A phenylalanine in this target, an iron-sulfur cluster assembly accessory protein from Pseudomonadota, offers a partner both a greasy ring to lean against and a backbone to hydrogen-bond with. It sits on a strand, in a site that also takes in a helix and loops.

The target sequence: MFSLTTNAATRIRQAAVEGGMEELALRVAARREADGSITYGMGFDEAHDGEHPALLSDGVTVLIATASQPLLQDTELDFVELEPGQYGFVFVPQAVQATAPTTRRGGCGGCGGGSCGTGSSC

The starting design, a 70-residue helical minibinder: PSFEEYRRRIIEWFERNLSEKRARMLKYGLMLQFENLRGLQVYRGISESEAIRKLRDWAYDMAPEFPAEQ

Every structure and binding effect here comes from computation, not experiment. Each candidate modifies the working design, meaning the best so far. Replacements always belong to the binder and lie on its second helix unless noted.

The first candidate is I11A/S49A/D61E. Ile11 (first helix) and Ser49 (third) make no lasting contact, while Asp61 (third) forms a salt bridge with target Arg31. If built, would it beat the starting design?

Prediction: Probably not; they would be even. Glu61 keeps the bridge, so either acid seems to serve.

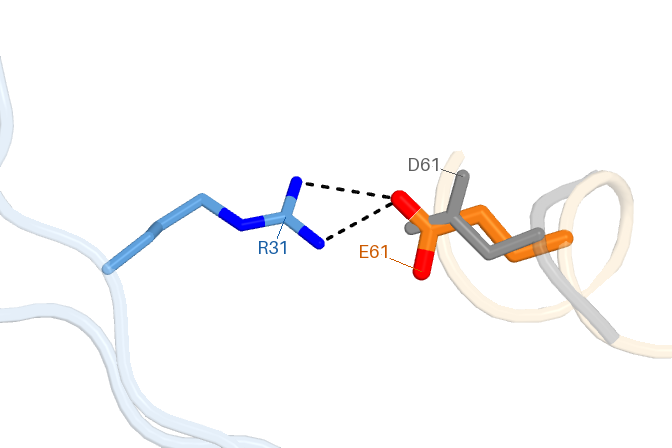
D61E beside target Arg31, with the old side chain gray, the new one orange and the target blue. Throughout, dashed lines are the polar contacts of just the one model drawn; some don't hold up in repeat predictions, and the text doesn't count them.

In R44N/S49A, the interface residue replaced is Arg44, which hydrogen-bonds to the backbone of target Ile38. Does the binder become less sticky?

Prediction: No, about equally sticky. Asn44 loses that bond, which appears dispensable here.

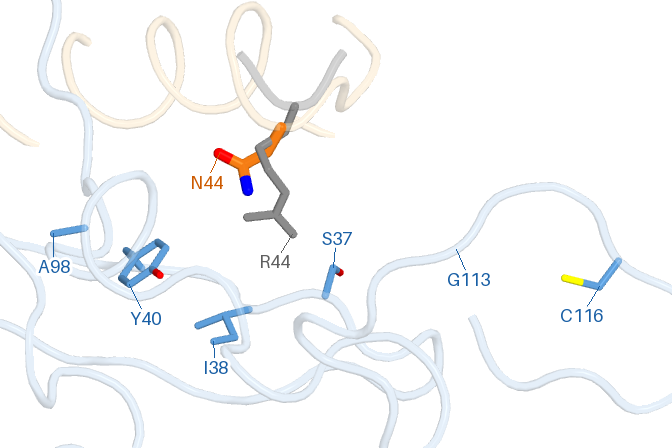
R44N near target Ser37, Ile38 and Tyr40.

L32Y/E35P/E48D comes next. Leu32 nestles among target Arg11, Ala15, Met42, Phe44 and Phe89, the opening phenylalanine. Glu35 pairs with target Arg11, touches Phe79 and Phe89, and bonds backbone to backbone with Phe89. Glu48 (third helix) has no steady partner. Is recognition compromised?

Prediction: Yes, severely, and no reliable complex emerges. Tyrosine may crowd the pocket, and proline cannot donate a backbone hydrogen bond.

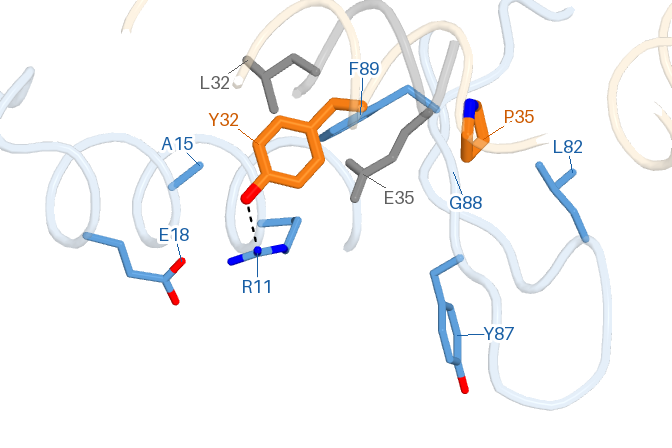
L32Y and E35P with target Arg11, Ala15 and Phe89.

Y28R/Q33M/S49I alters Ser49 along with Tyr28, which rests on target Ala15, Glu18, Gly19, Met21 and Phe44, and Gln33, which hydrogen-bonds to target Met42's backbone. What is this likely to do to binding?

Prediction: Likely diminish it greatly, leaving no trustworthy arrangement. Arginine may be a poor substitute for the ring, and methionine's side chain cannot reproduce glutamine's bond.

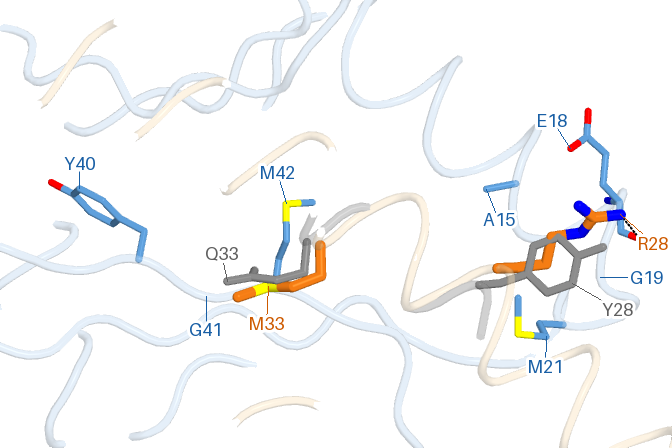
Y28R and Q33M with target Glu18, Met21 and Met42.

Y28V/Q33Y/E35D changes the same ring and glutamine, and shortens the acid that reaches target Arg11. Any binding penalty?

Prediction: Yes, a heavy one. The binder's placement is uncertain; lost packing, added bulk and shorter reach could all contribute.

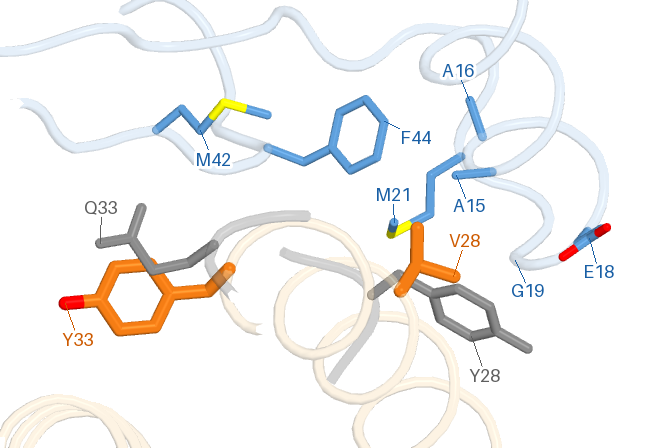
Y28V and Q33Y with target Ala15, Met42 and Phe44.

Y28A/E50P/D61S removes Tyr28's ring from the target helix and Asp61's charge from beside target Arg31, and replaces noncontacting Glu50 (third helix). Is this a better binder than the working design?

Prediction: No, a far poorer one, with no dependable fit. Alanine covers little surface, and proline may disturb the third helix.

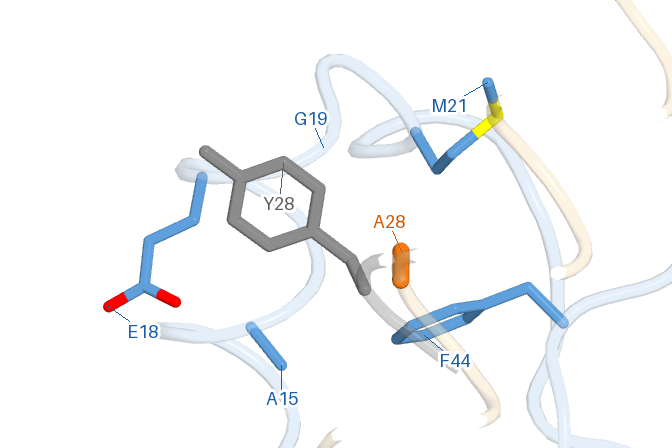
Y28A with target Ala15, Glu18, Gly19, Met21 and Phe44.

L32Y/R44I replaces the leucine facing target Phe89 and the arginine bonded to target Ile38. Would it outdo the working design?

Prediction: Probably not; it falls far short and finds no convincing position. Since losing Arg44 is tolerated in R44N/S49A, suspicion falls on Tyr32, probably too large or polar for this mostly hydrophobic pocket.

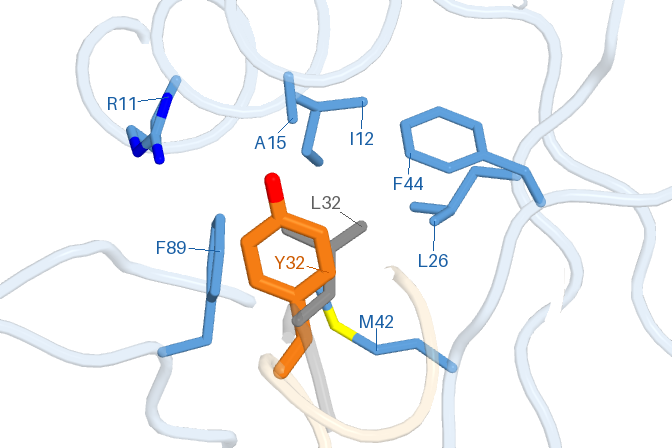
L32Y among target Ile12, Met42, Phe44 and Phe89.

Y28F/Q41V/E50M takes the hydroxyl off the ring lying against the target helix. Gln41 and Glu50 have no steady partners. Does the binder lose stickiness?

Prediction: Yes, it is less sticky. Phe28 keeps the ring's contacts. Elsewhere, binder Arg38 gains a bond to target Tyr87's backbone, while Leu32 loses target Arg11 and Arg44 loses target Ile38. These shifts offer no clear explanation.

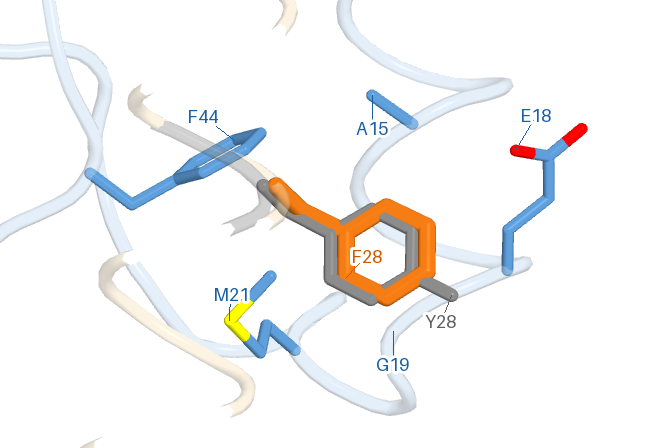
Y28F against target Ala15, Glu18, Gly19, Met21 and Phe44.

In K21L/N36E/G45S, Lys21 grazes target Glu46, and Gly45 (a loop) has no lasting contact. Asn36 hydrogen-bonds to target Tyr40's backbone and touches target Met42 and Phe91. Does recognition suffer?

Prediction: Yes, badly, and the binder cannot be placed with confidence. Burying a charge at position 36 beside hydrophobic side chains is a plausible cause.

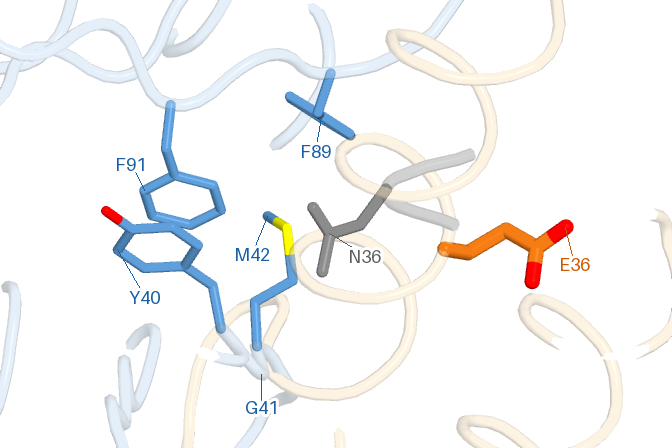
N36E, overlaid on the working design's pose, with target Tyr40, Met42 and Phe91.

M25R/L40M replaces Met25, which lies against target Met21, Leu24 and Phe44, and Leu40, which has no regular contact. What is the likely effect on binding?

Prediction: Likely an enhancement, and this becomes the working design. Arg25 still touches target Met21, and adds a bond to Gly20's backbone and a salt bridge to Glu23 in the same loop. Met40 settles on target Thr39 and Tyr40. Binder Arg24 shifts its backbone partner from target Gly19 to Glu18, while Tyr28 leaves target Met21 and Phe44. Either the polar bonds or the new packing could explain the gain.

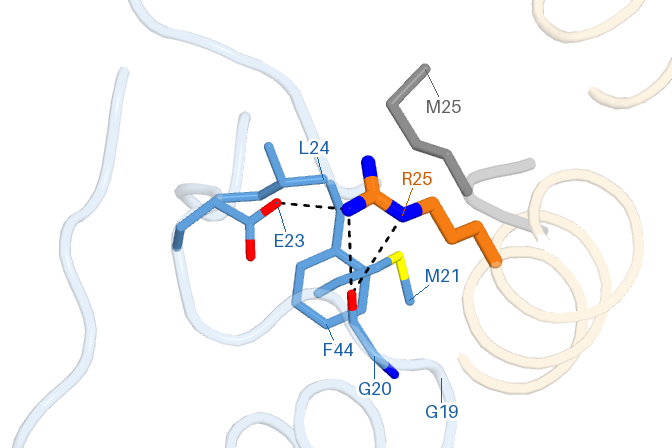
M25R with target Gly20, Met21 and Glu23.

R24L/R25N/N36W replaces the arginines holding target Glu18, Gly20 and Glu23, plus the asparagine bonded to target Tyr40. Is there a cost in binding?

Prediction: Yes, a steep one, with no credible docking. Arginine's reach and charge are gone, and tryptophan may not fit at position 36.

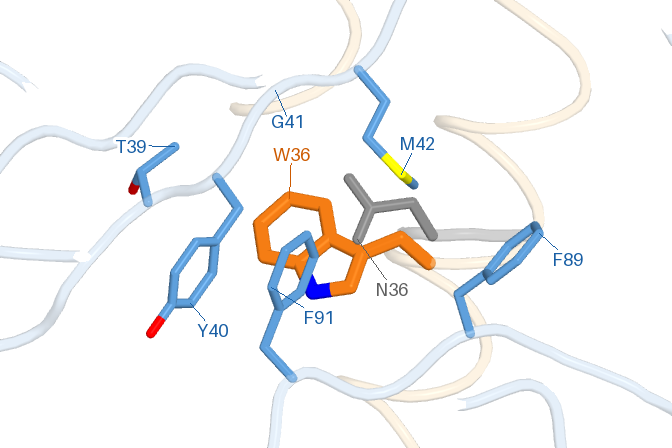
N36W with target Tyr40, Met42, Phe89 and Phe91.

In Y6V/R38L/Y43R, Tyr6 (first helix) has no steady contact, Arg38 now bonds to target Tyr87's backbone, and Tyr43 leans on target Leu82 and Val90. Is this version the better binder?

Prediction: Yes, and all three replacements carry forward. Leu38 rests against target Gln86, and Arg43 retains target Val90. These contacts do not readily explain the improvement.

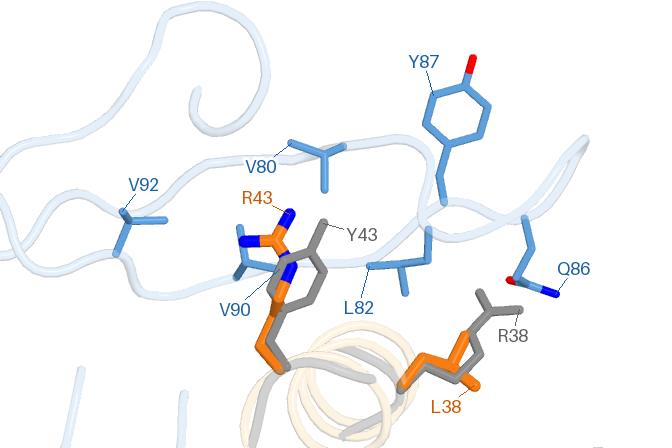
R38L and Y43R with target Leu82, Gln86, Tyr87 and Val90.

R24L/E35M removes the arginine bonded to target Glu18's backbone and the acid paired with target Arg11. If made, would it beat the working design?

Prediction: Probably not; it falls far short. Leu24 still touches target Gly19, and Met35 keeps the packing and the backbone bond to target Phe89. However, the side-chain hydrogen bond and salt bridge vanish, and Leu32 loses target Arg11 and Ala15. Packing alone seems insufficient.

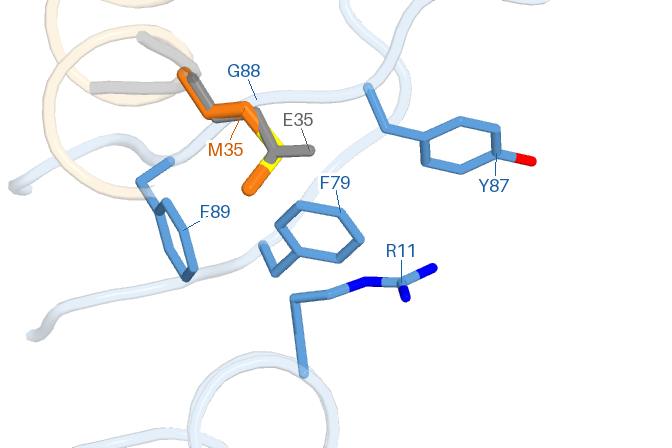
E35M with target Arg11, Phe79 and Phe89.

K21R/N36A/R44Q changes Lys21, currently without a steady partner; Asn36, on target Tyr40's backbone and Met42; and Arg44, now bonded to and resting on target Tyr40. Does the binder become less sticky?

Prediction: No, stickier, making this the working design. Arg21 brushes target Glu23, and Ala36 lightly meets target Met42, Phe89 and Phe91. Gln44 bonds to target Ile38's backbone, and binder Gln33 picks up target Tyr40's. A small residue at 36 may let the helix seat better, though its effect is not isolated.

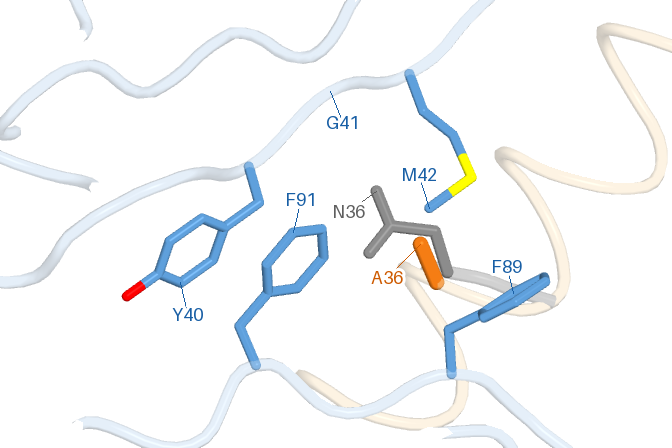
N36A with target Tyr40, Met42, Phe89 and Phe91.

V6F/R25L replaces noncontacting Val6 and the arginine engaging target Gly20, Met21 and Glu23. Does this compromise recognition?

Prediction: Yes, greatly. Leu25 touches target Met21 and Leu24 but makes neither the hydrogen bond nor the salt bridge. Tyr28 regains target Met21 and Phe44, and Met40 loses target Thr39. The target loop appears to prefer arginine's polar bonds to hydrophobic contact alone.

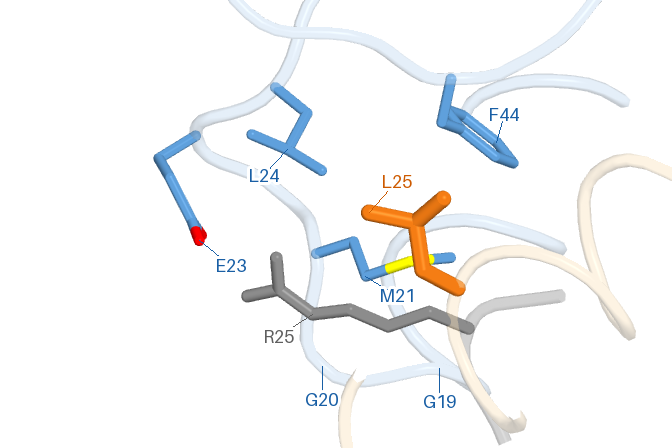
R25L with target Gly20, Met21, Glu23 and Leu24.

L32P/Q44R changes the pocket leucine, which now also touches target Ile12, and the glutamine bonded to target Ile38. What should happen to binding?

Prediction: It likely drops sharply, with no well-defined complex. Arginine at 44 is tolerated in earlier designs, so the likelier cause is proline, which can kink the helix and underfill the pocket.

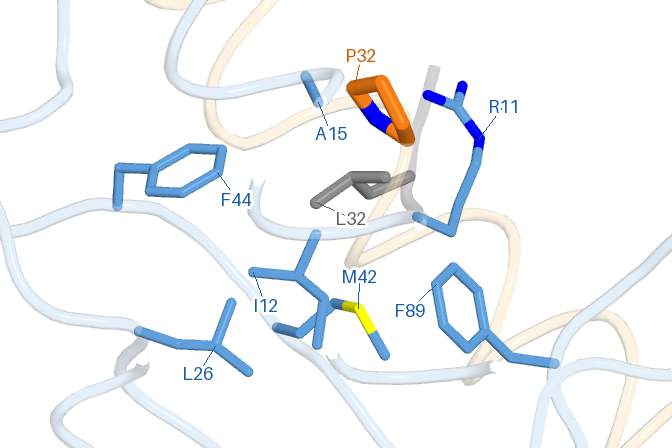
L32P, overlaid on the working design's pose, with target Ile12, Met42, Phe44 and Phe89.

L32F/E35Q/A36M enlarges that leucine, neutralizes the partner of target Arg11, and lengthens the alanine near target Phe91. Any penalty for binding?

Prediction: Yes, a large one. Phe32 stays in the pocket but loses target Arg11, Gln35 keeps only its backbone bond to target Phe89, and Met36 presses on target Tyr40, Met42 and Phe91. Binder Gln33 loses its bond to target Tyr40. The missing salt bridge and extra bulk are both plausible causes.

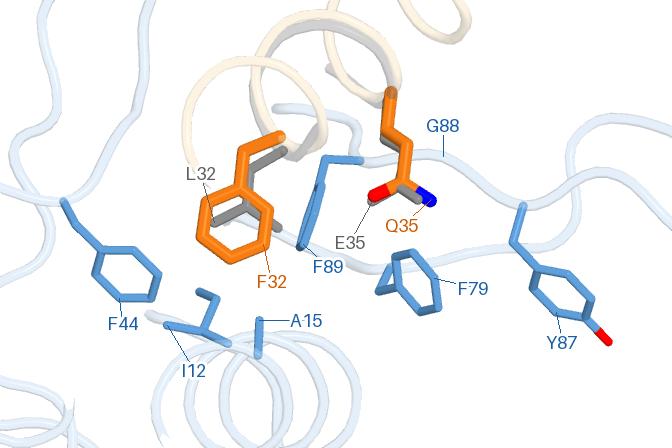
L32F and E35Q with target Ile12, Phe44, Phe79 and Phe89.

The best design overall carries Y6V/K21R/M25R/N36A/R38L/L40M/Y43R/R44Q and is predicted to bind far better than the start, with a confidently modelled interface.

Its sequence: PSFEEVRRRIIEWFERNLSERRARRLKYGLMLQFEALLGMQVRQGISESEAIRKLRDWAYDMAPEFPAEQ

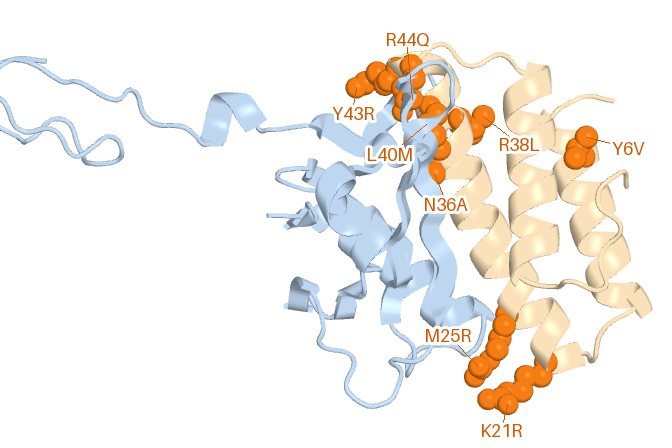
The final complex, with the target pale blue, the binder pale orange and side chains that differ from the start as orange spheres.

The predictions favor a binder whose second helix combines a hydrophobic center with polar anchors. Leu32 fills the pocket beside target Phe89, Glu35 pairs with target Arg11, and Tyr28 covers target Glu18 and Gly19. Arginines at 24 and 25 reach the target's backbone, with Arg25 also meeting target Glu23, while Gln33 bonds to the backbone of target Tyr40 and Met42. Position 36 does best in a design that keeps it small, Met40 adds packing, and position 44 accepts several polar side chains.

The predictions disfavor aromatics or proline at 32, loss of glutamate at 35 or tyrosine at 28, bulky or charged residues at 36, and leucine in place of the arginine at 24 or 25. Because every candidate combines replacements, each of these preferences is an inference.